Researcher: The target is a DUF559 domain-containing protein from Bacteria, and the binder is a minibinder of 64 residues. Here are both chains.
Target sequence: MTQLYNKDSEKEKRRLLRQNITKCETLLWEKLRDRQLENCKFRRQYSVDKFVIDFYSPELRLAIEIDGESHFEKGAVEYDKARQEFIESAKITFIRFTNNDVYGNFSGVLESIAEKIRELRE
Starting design: MTLPELLAEAKRLIAEIYAYADANGLPRKGVFFYVDPEKDPPDLYRMKSELKRVDKEIFAKLAQ

In silico complex, binder last:
Amino acid sequence: MTQLYNKDSEKEKRRLLRQNITKCETLLWEKLRDRQLENCKFRRQYSVDKFVIDFYSPELRLAIEIDGESHFEKGAVEYDKARQEFIESAKITFIRFTNNDVYGNFSGVLESIAEKIRELRE
Amino acid sequence: MTLPELLAEAKRLIAEIYAYADANGLPRKGVFFYVDPEKDPPDLYRMKSELKRVDKEIFAKLAQ
């Protein structure tokens, strides 16, 4: 099976990963995409160094993550520590929400992101 | 309530919470983010709890 060695194979892998994204991530993306929130461009599943960020705005260096679904397993403490150190060194502003925040406070999550966007643009 | 009505209600509650924060010298930053029954003043707790209830209905309708 040689499909994994070409660009189409890598594109297919990225597509499958997106299909495994949680319902919370999918619904949040539907409100962030196409500059819908404060005219800010976000990218989904954005790779920075060797880390993947759920939603990222290059304009603002703003990273948004939803905990518990996208990337962590047992023994991931070292991965989280290295990731946090990288984020701090790259001067990325980081916002983390739980799935419960998105599920139970969706409008509040969106408004919190909007306020951060406005703050960073000051 | 219909989805449009729920979205309008959420917008109204967000504005109400912001007005409360401004009137009471509280920062707007993060004001929606955590409902704290022990630390939130009663009116703020009520508004945040109502917003949480409305948002659960919005989420349920969007997830259908």
């Amino acid at each position: 099976m040689t499909q994994l060695y070409n660009k189409d194979s890598e594109k297919e892998k990225r597509r499958l990963l997106r299909q495994n994204i949680t319902k919370c991530e999918t619904l949040l993306w539907e409100k962030l995409r196409d500059r819908q929130l404060e005219n800010c461009k976000f990218r989904r599943q954005y790779s920075v160094d060797k880390f993947v960020i759920d939603f990222y705005s290059p304009e603002l260096r703003l990273a948004i993550e939803i905990d518990g679904e996208s990337h962590f397993e047992k023994g991931a403490v070292e991965y989280d520590k290295a990731r946090q150190e990288f984020i701090e060194s790259a001067k990325i502003t980081f916002i983390r929400f739980t799935n419960n925040d998105v599920y139970g406070n969706f409008s509040g999550v969106l408004e919190s992101i909007a306020e951060k966007i406005r703050e960073l643009r000051e | 309530m219909t989805l449009p009505e729920l979205l309008a209600e959420a917008k109204r509650l967000i504005a109400e919470i912001y007005a409360y924060a401004d009137a009471n010298g509280l920062p707007r930053k993060g004001v929606f983010f955590y409902v704290d029954p022990e630390k939130d003043p009663p009116d703020l707790y009520r508004m945040k709890s109502e917003l949480k209830r409305v948002d659960k209905e919005i989420f349920a309708k969007l997830a259908q």
Where on the target does the binder sit?

Modeller: The site is built mostly from two helical stretches of the target. One supplies K23, C24, L27 and K31; the other runs from D101 to E115, broken by a loop residue, N105. F97, on a strand, sits at the edge. So the surface mixes greasy side chains (L27, V102, Y103, F106, V109, L110) with polar and charged ones (K23, K31, S107, E111, E115). One caution covers everything below: whether a variant binds is inferred from predicted structures, and nothing has been measured.

Researcher: Start with L7->W, in the binder's helix 1. It swaps a mid-sized greasy side chain for a large aromatic one. What happens?

Modeller: The variant ranks far higher than the starting design and becomes the best design so far. The start has no pose the prediction is sure of, so L7 has no dependable contacts to compare. In the variant, W7 lies against the target's K31, F106, S107 and L110. A likely reason is that the broad aromatic ring covers more of this partly greasy patch than leucine can.

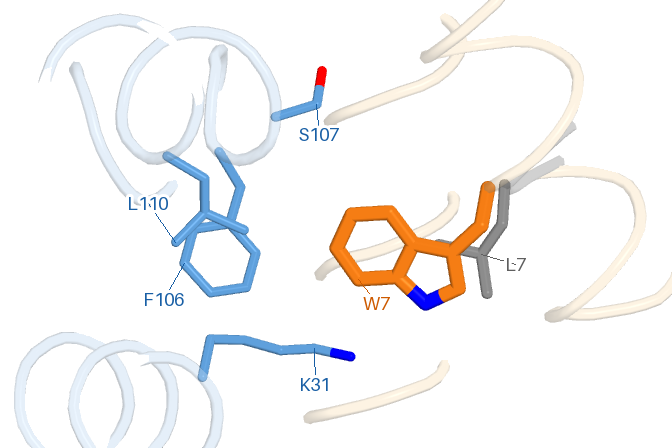
Close-up of L7->W, with the old side chain in gray, the new one in orange and the target's K31, F106, S107 and L110 in blue. Dashes in these pictures mark polar contacts in a single prediction; the text counts only contacts that most of the models share.

Researcher: Now a double variant in helix 2: D55->G, which removes a charged side chain, and L62->V, which trims a greasy one. How does the pair do?

Modeller: It scores far below the best design so far, which stays in place. Before the change, the binder's D55 touches the target's N105, F106 and S107, and its side chain hydrogen-bonds to S107 and to the backbone of F106 and S107. L62 rests on the target's L27 and F106. With both mutations, the prediction no longer settles on a reliable pose. Glycine has no side chain to make D55's hydrogen bonds, which probably matters, but this variant can't divide the blame between the two positions.

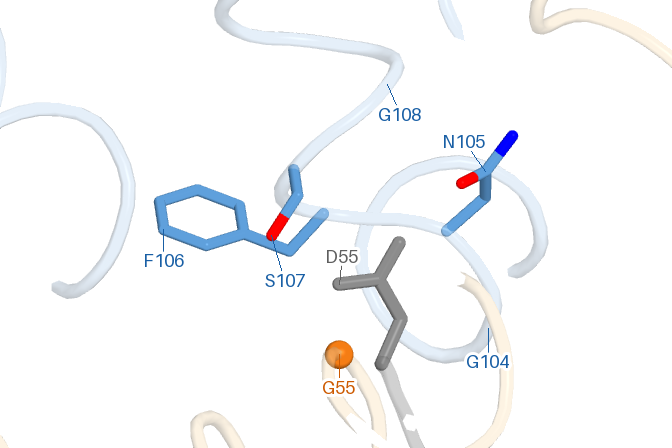
Close-up of D55->G, with the target's G104, N105, F106, S107 and G108.

Researcher: Take Y18->M in helix 1. Both side chains are sizeable, but only tyrosine has a hydroxyl. Does that matter here?

Modeller: The variant underperforms badly in silico, and Y18 stays. In the best design so far, Y18 hydrogen-bonds to the target's E111 and lies against it. M18 only grazes E111 and E115. Methionine can't replace the hydroxyl's hydrogen bond to an acidic residue, which is the probable cost.

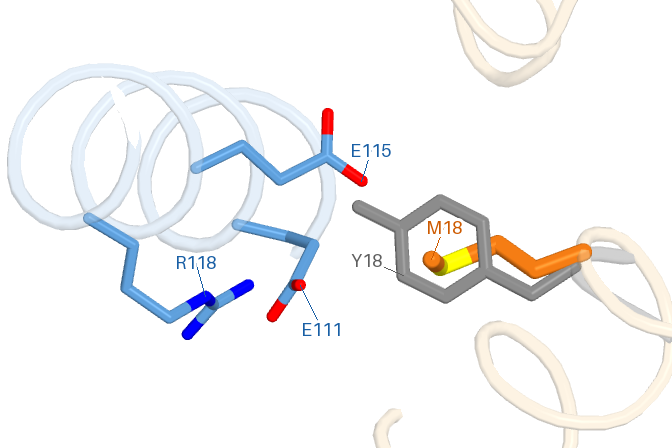
Close-up of Y18->M, with the target's E111, E115 and R118.

Researcher: What about F33->L, in the loop between the binder's helices? It stays greasy but loses the ring.

Modeller: It ranks lower, by a plain margin rather than a huge one, so F33 is kept. F33 touches the target's F97, D101, N105, G108, V109 and S112. L33 keeps F97, V109 and S112 but lets go of D101, N105 and G108. Elsewhere, F32 gains a backbone hydrogen bond to N105, while A63 loses both its backbone hydrogen bond to the target's K23 and its contact with that residue. The smaller side chain's narrower coverage may account for the drop.

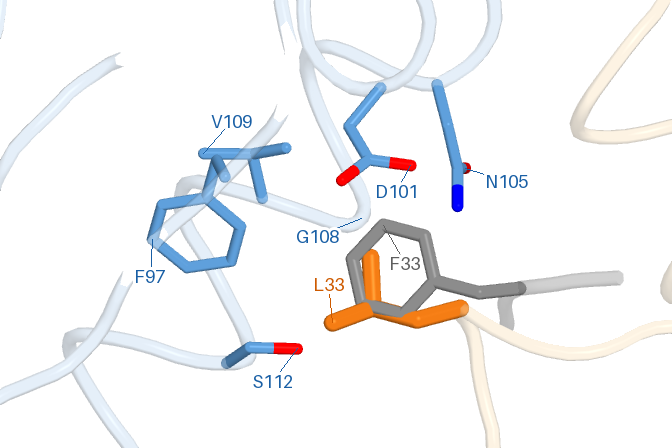
Close-up of F33->L, with the target's F97, D101, N105, G108, V109 and S112.

Researcher: Consider F59->E in helix 2, an aromatic ring exchanged for a negative charge.

Modeller: This mutation is expected to hurt a great deal, and the best design so far is unchanged. F59 nestles among the target's C24, L27, V102 and Y103, a largely greasy set of neighbours. With E59, no dependable pose remains. A charged side chain probably pays a price for sitting in such surroundings, with no opposite charge among the residues F59 touches.

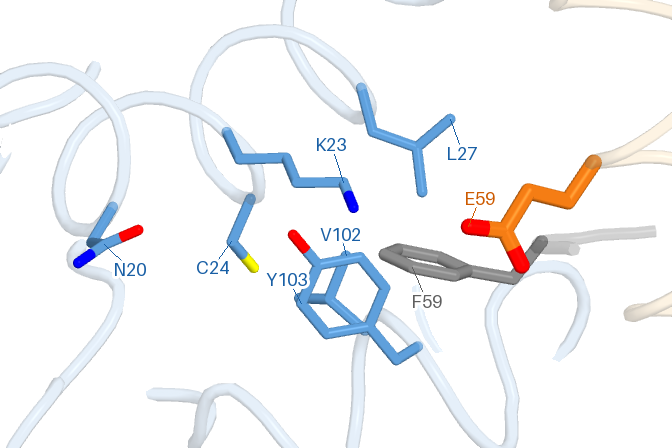
Close-up of F59->E, with the target's N20, K23, C24, L27, V102 and Y103.

Researcher: And K56->D, also in helix 2? It reverses the charge and shortens the side chain.

Modeller: The modelled interaction gets much weaker, so K56 remains. K56 lies along the target's Y103 and G104, whereas D56 only brushes G104. Around it, Y18 gains a hydrogen bond to the target's E115, but the binder's K52 comes close to the target's K13, like charge near like, and A63 loses its contact with K23. The short, charged aspartate probably has little to offer Y103's ring.

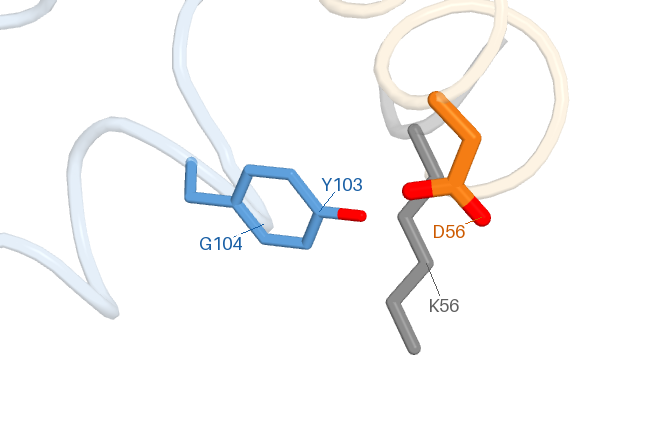
Close-up of K56->D, with the target's Y103 and G104.

Researcher: Same position, different chemistry: K56->I, which drops the charge and puts in a branched, greasy side chain.

Modeller: That one outperforms in silico, and I56 is carried forward in the new best design so far. The contact list actually shrinks: K56 touches Y103 and G104, while I56 touches only Y103. The gain therefore can't come from more contacts. It may come from better-matched ones, since a greasy side chain suits an aromatic neighbour and gives up no charge to sit there.

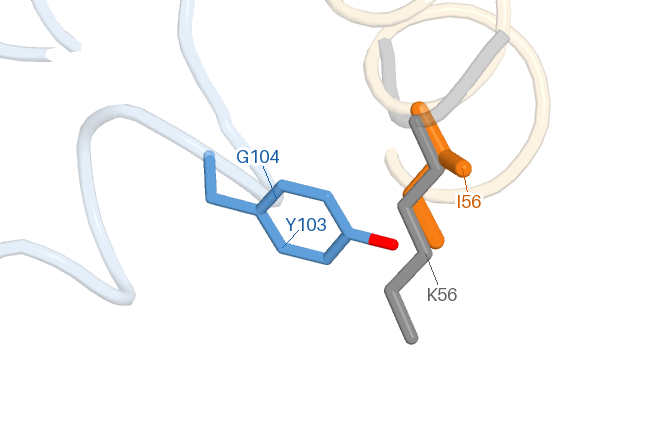
Close-up of K56->I, with the target's Y103 and G104.

Researcher: Back to position 55, with D55->T on its own. Threonine is still polar and can still hydrogen-bond.

Modeller: Even so, the variant ranks far lower, and D55 stays. The aspartate's contacts with N105, F106 and S107, and its hydrogen bonds to S107 and to the backbone of F106 and S107, give way to a prediction with no reliable pose. Polarity alone seems not to be enough; the acid's negative charge, which threonine lacks, is probably part of what this spot needs. This also shows that losing D55 can sink the design by itself, though L62->V may still have added to the earlier failure.

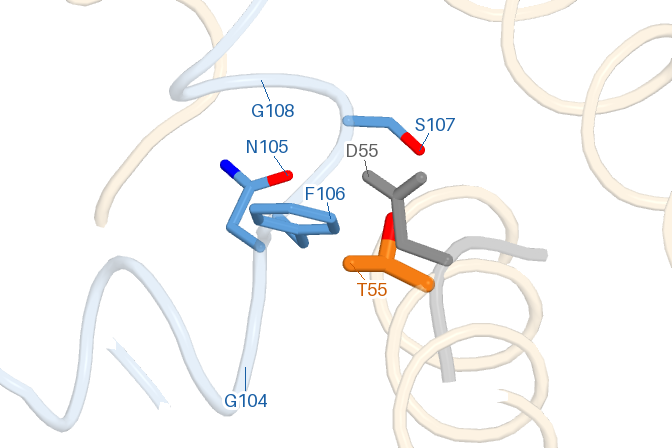
Close-up of D55->T, with the target's G104, N105, F106, S107 and G108.

Researcher: Another pair: Y34->D in the loop and L62->E in helix 2. Both introduce a negative charge.

Modeller: Together they score above the best design so far and replace it, so D34 and E62 are carried forward. Position 34 has no steady contact with the target before or after. At position 62, leucine touches L27 and F106; glutamate keeps L27, gives up F106 and forms a salt bridge with the target's K31. That pairing of opposite charges is a plausible source of the gain, but the two mutations aren't tested apart, so Y34->D could contribute too.

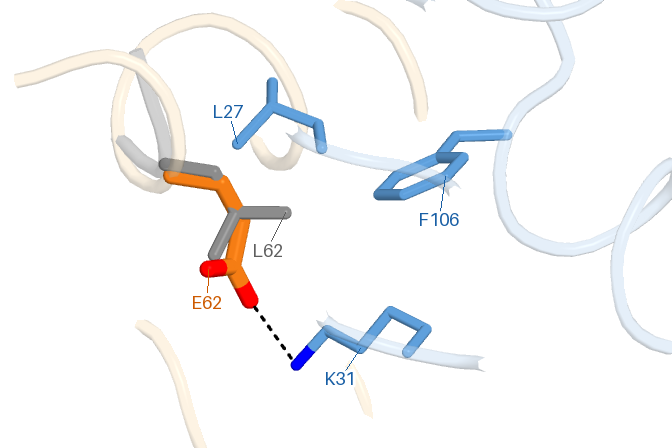
Close-up of L62->E, with the target's L27, K31 and F106.

Researcher: Try F32->L in the loop, the neighbour of F33. Again a ring becomes a smaller greasy side chain.

Modeller: The result is about level, and F32 is kept. Both versions hold a backbone hydrogen bond to the target's N105 and touch E111, but L32 loses G108. Other contacts shift as well: F33 gains S112, while Y18 loses its hydrogen bond to E111 and D55 loses the one to the backbone of F106. Those losses might suggest a lower rank, and the contacts don't explain why it holds steady.

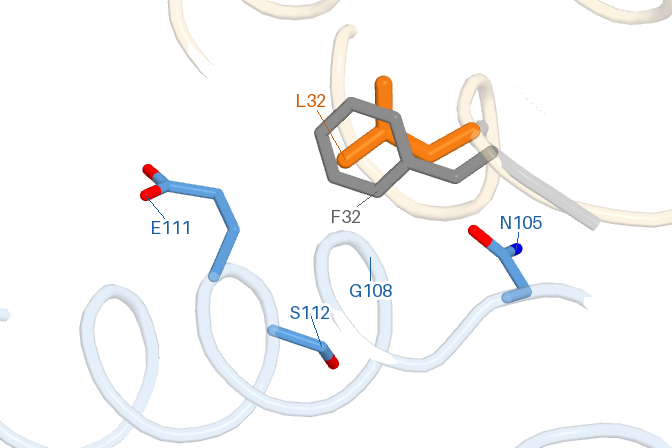
Close-up of F32->L, with the target's N105, G108, E111 and S112.

Researcher: Next to consider is F32->Y together with D55->W. One adds a hydroxyl to a ring, the other turns an acid into a large aromatic.

Modeller: The pair is predicted to do far worse, leaving the best design so far as it was. The contacts of F32 with N105, G108 and E111, and those of D55 with N105, F106 and S107, are all lost along with a trustworthy pose. Tryptophan, like glycine and threonine, lacks the acid's charge, so the change at 55 is a likely contributor. What F32->Y does by itself remains unknown.

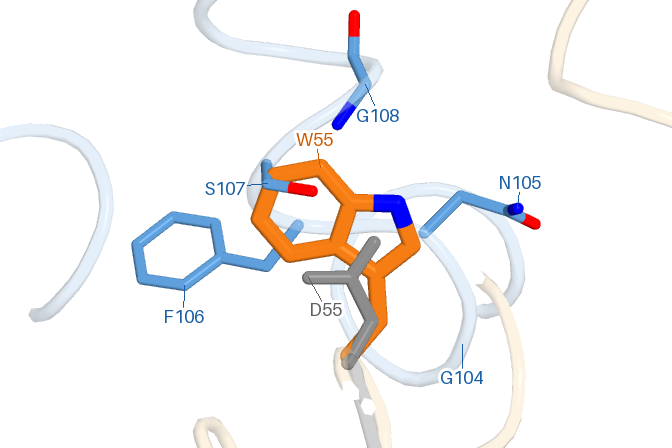
Close-up of D55->W, laid onto the earlier design's pose, with the target's G104, N105, F106, S107 and G108.

Researcher: Two neighbours in helix 2 now: I58->S, greasy to polar, and F59->M, aromatic to flexible but still greasy.

Modeller: This variant also falls far below, and I58 and F59 both stay. I58 has only a marginal contact with the target's F106, while F59 fills out a much larger patch against C24, L27, V102 and Y103. Neither replacement has a dependable contact. Losing the ring at 59 is the more likely problem given how much it touches, but the pair can't settle that.

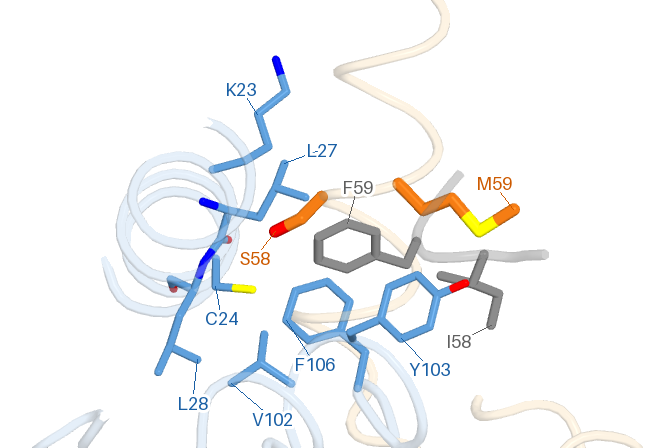
Close-up of I58->S and F59->M, laid onto the earlier design's pose, with the target's K23, C24, L27, L28, V102, Y103 and F106.

Researcher: Position 56 again, this time I56->W. If a greasy side chain suits Y103, how does a much bigger one fare?

Modeller: It ranks lower, so I56 stays. W56 has more partners, touching the target's K13, Y103 and G104 where I56 touches only Y103. Meanwhile, F59 loses its contact with V102. The bulk of tryptophan may be disturbing that neighbour, so the extra contacts come at a price.

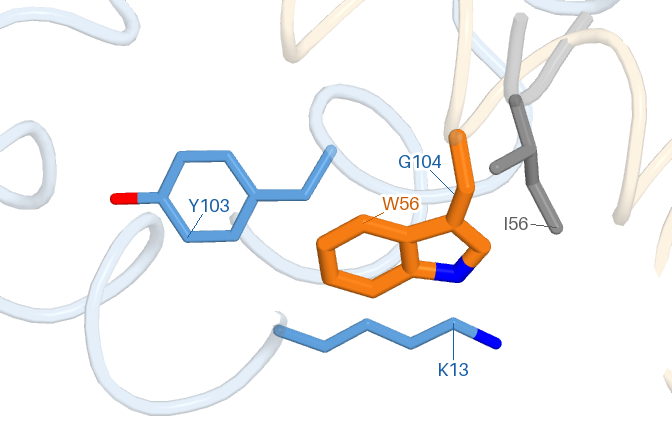
Close-up of I56->W, with the target's K13, Y103 and G104.

Researcher: And F33->P in the loop? Proline is compact and stiffens the chain.

Modeller: Little changes in the ranking, and F33 is retained. In the best design so far, F33 touches the target's F97, D101, N105, G108 and V109. P33 gives up only G108 and gains a backbone hydrogen bond to N105. Unlike L33, it keeps D101 and N105, which may be why it holds its ground where leucine slips.

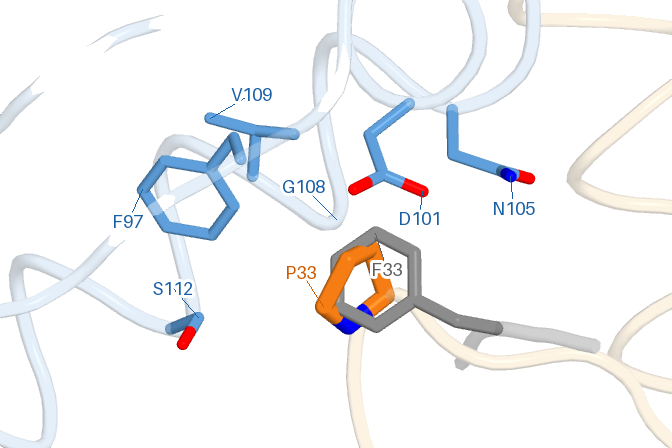
Close-up of F33->P, with the target's F97, D101, N105, G108, V109 and S112.

Researcher: L51->F in helix 2 puts a ring where leucine barely meets the target. What does the prediction say?

Modeller: The mutation is expected to hurt badly, and L51 stays. That is striking, because there are gains: F51 touches S107 and G108, R28 of the binder forms a salt bridge with the target's E115, K52 hydrogen-bonds to the backbone of G104, and F59 reaches F106. Against that, I14 loses S107, F32 loses G108 and D55 loses F106. The larger side chain may be displacing its neighbours, though the contacts alone don't account for so large a fall.

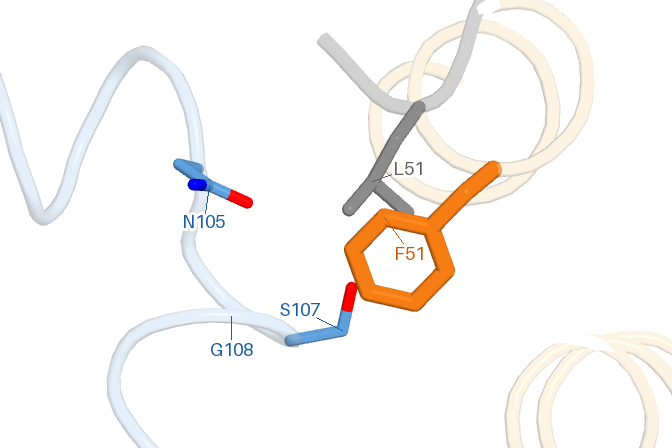
Close-up of L51->F, with the target's N105, S107 and G108.

Researcher: Then L51->Y, with a similar ring plus a hydroxyl that could hydrogen-bond.

Modeller: It, too, ranks far lower, and the best design so far stands. Y51 does find partners: it touches and hydrogen-bonds to N105, and bonds to the backbone of G108. Y18 trades its hydrogen bond from E111 to E115, K52 gains one to the backbone of G104, and D55 gains one to the backbone of N105. But F33 loses F97 and D55 loses its contact with S107. As with phenylalanine, added bulk at 51 probably unsettles established contacts.

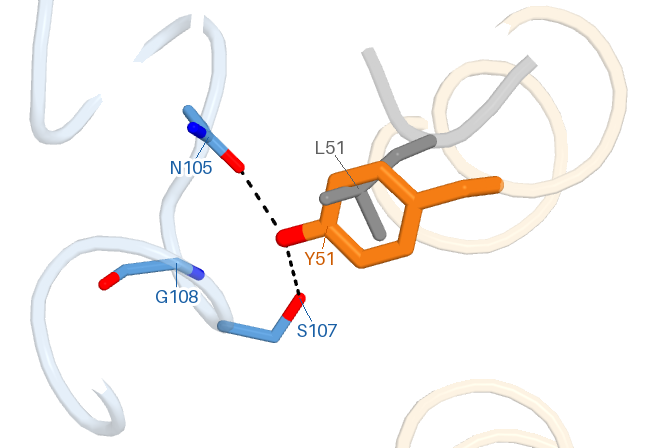
Close-up of L51->Y, with the target's N105, S107 and G108.

Researcher: Which design ranks highest overall, and how does it differ from the start?

Modeller: It is the one carrying L7->W, Y34->D, K56->I and L62->E. It ranks far higher than the starting design, and its interface is predicted with confidence.
Final design: MTLPELWAEAKRLIAEIYAYADANGLPRKGVFFDVDPEKDPPDLYRMKSELKRVDIEIFAKEAQ

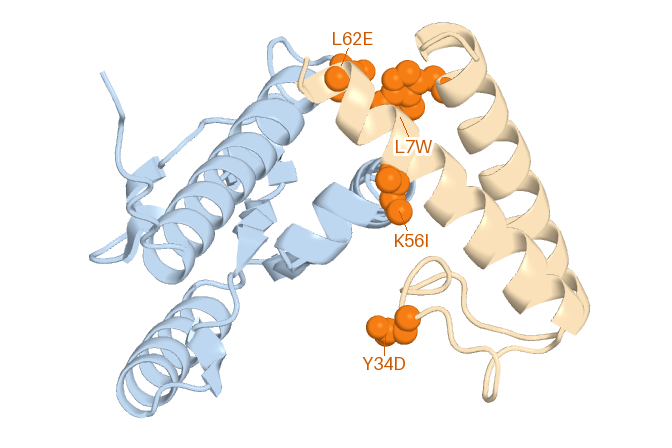
The whole final complex, with the target in pale blue, the binder in pale orange and the side chains that differ from the start as orange spheres.

Researcher: So what does this target want from a binder?

Modeller: The predictions favor a binder that matches each part of the surface in kind. In helix 1, they favor a broad aromatic at 7, against K31, F106, S107 and L110, and a tyrosine at 18 that can hydrogen-bond to E111. I14 also touches S107 and E111, but it is never varied.

In helix 2, D55 looks hardest to replace: glycine, threonine and tryptophan all fail there, although only threonine is tested alone. An acid facing N105, F106 and S107 is the safest choice. Position 59 favors phenylalanine against C24, L27, V102 and Y103. Glutamate fails there by itself, while the evidence against methionine is tied up with I58->S. Position 56 favors a moderate greasy side chain beside Y103: isoleucine outranks lysine, aspartate does much worse, and tryptophan overshoots. At 62, glutamate can pair with K31, though its credit is shared with Y34->D.

The loop is more forgiving in places. Leucine at 32 and proline at 33 both hold level, but leucine at 33 ranks lower, so keeping contact with D101 and N105 seems worthwhile.

What to avoid is a charge at 59, the loss of the acid at 55, and extra bulk at 51 or 56. Those bulky variants carry the broadest lesson: new contacts don't guarantee a better predicted interface if they disturb the ones already there.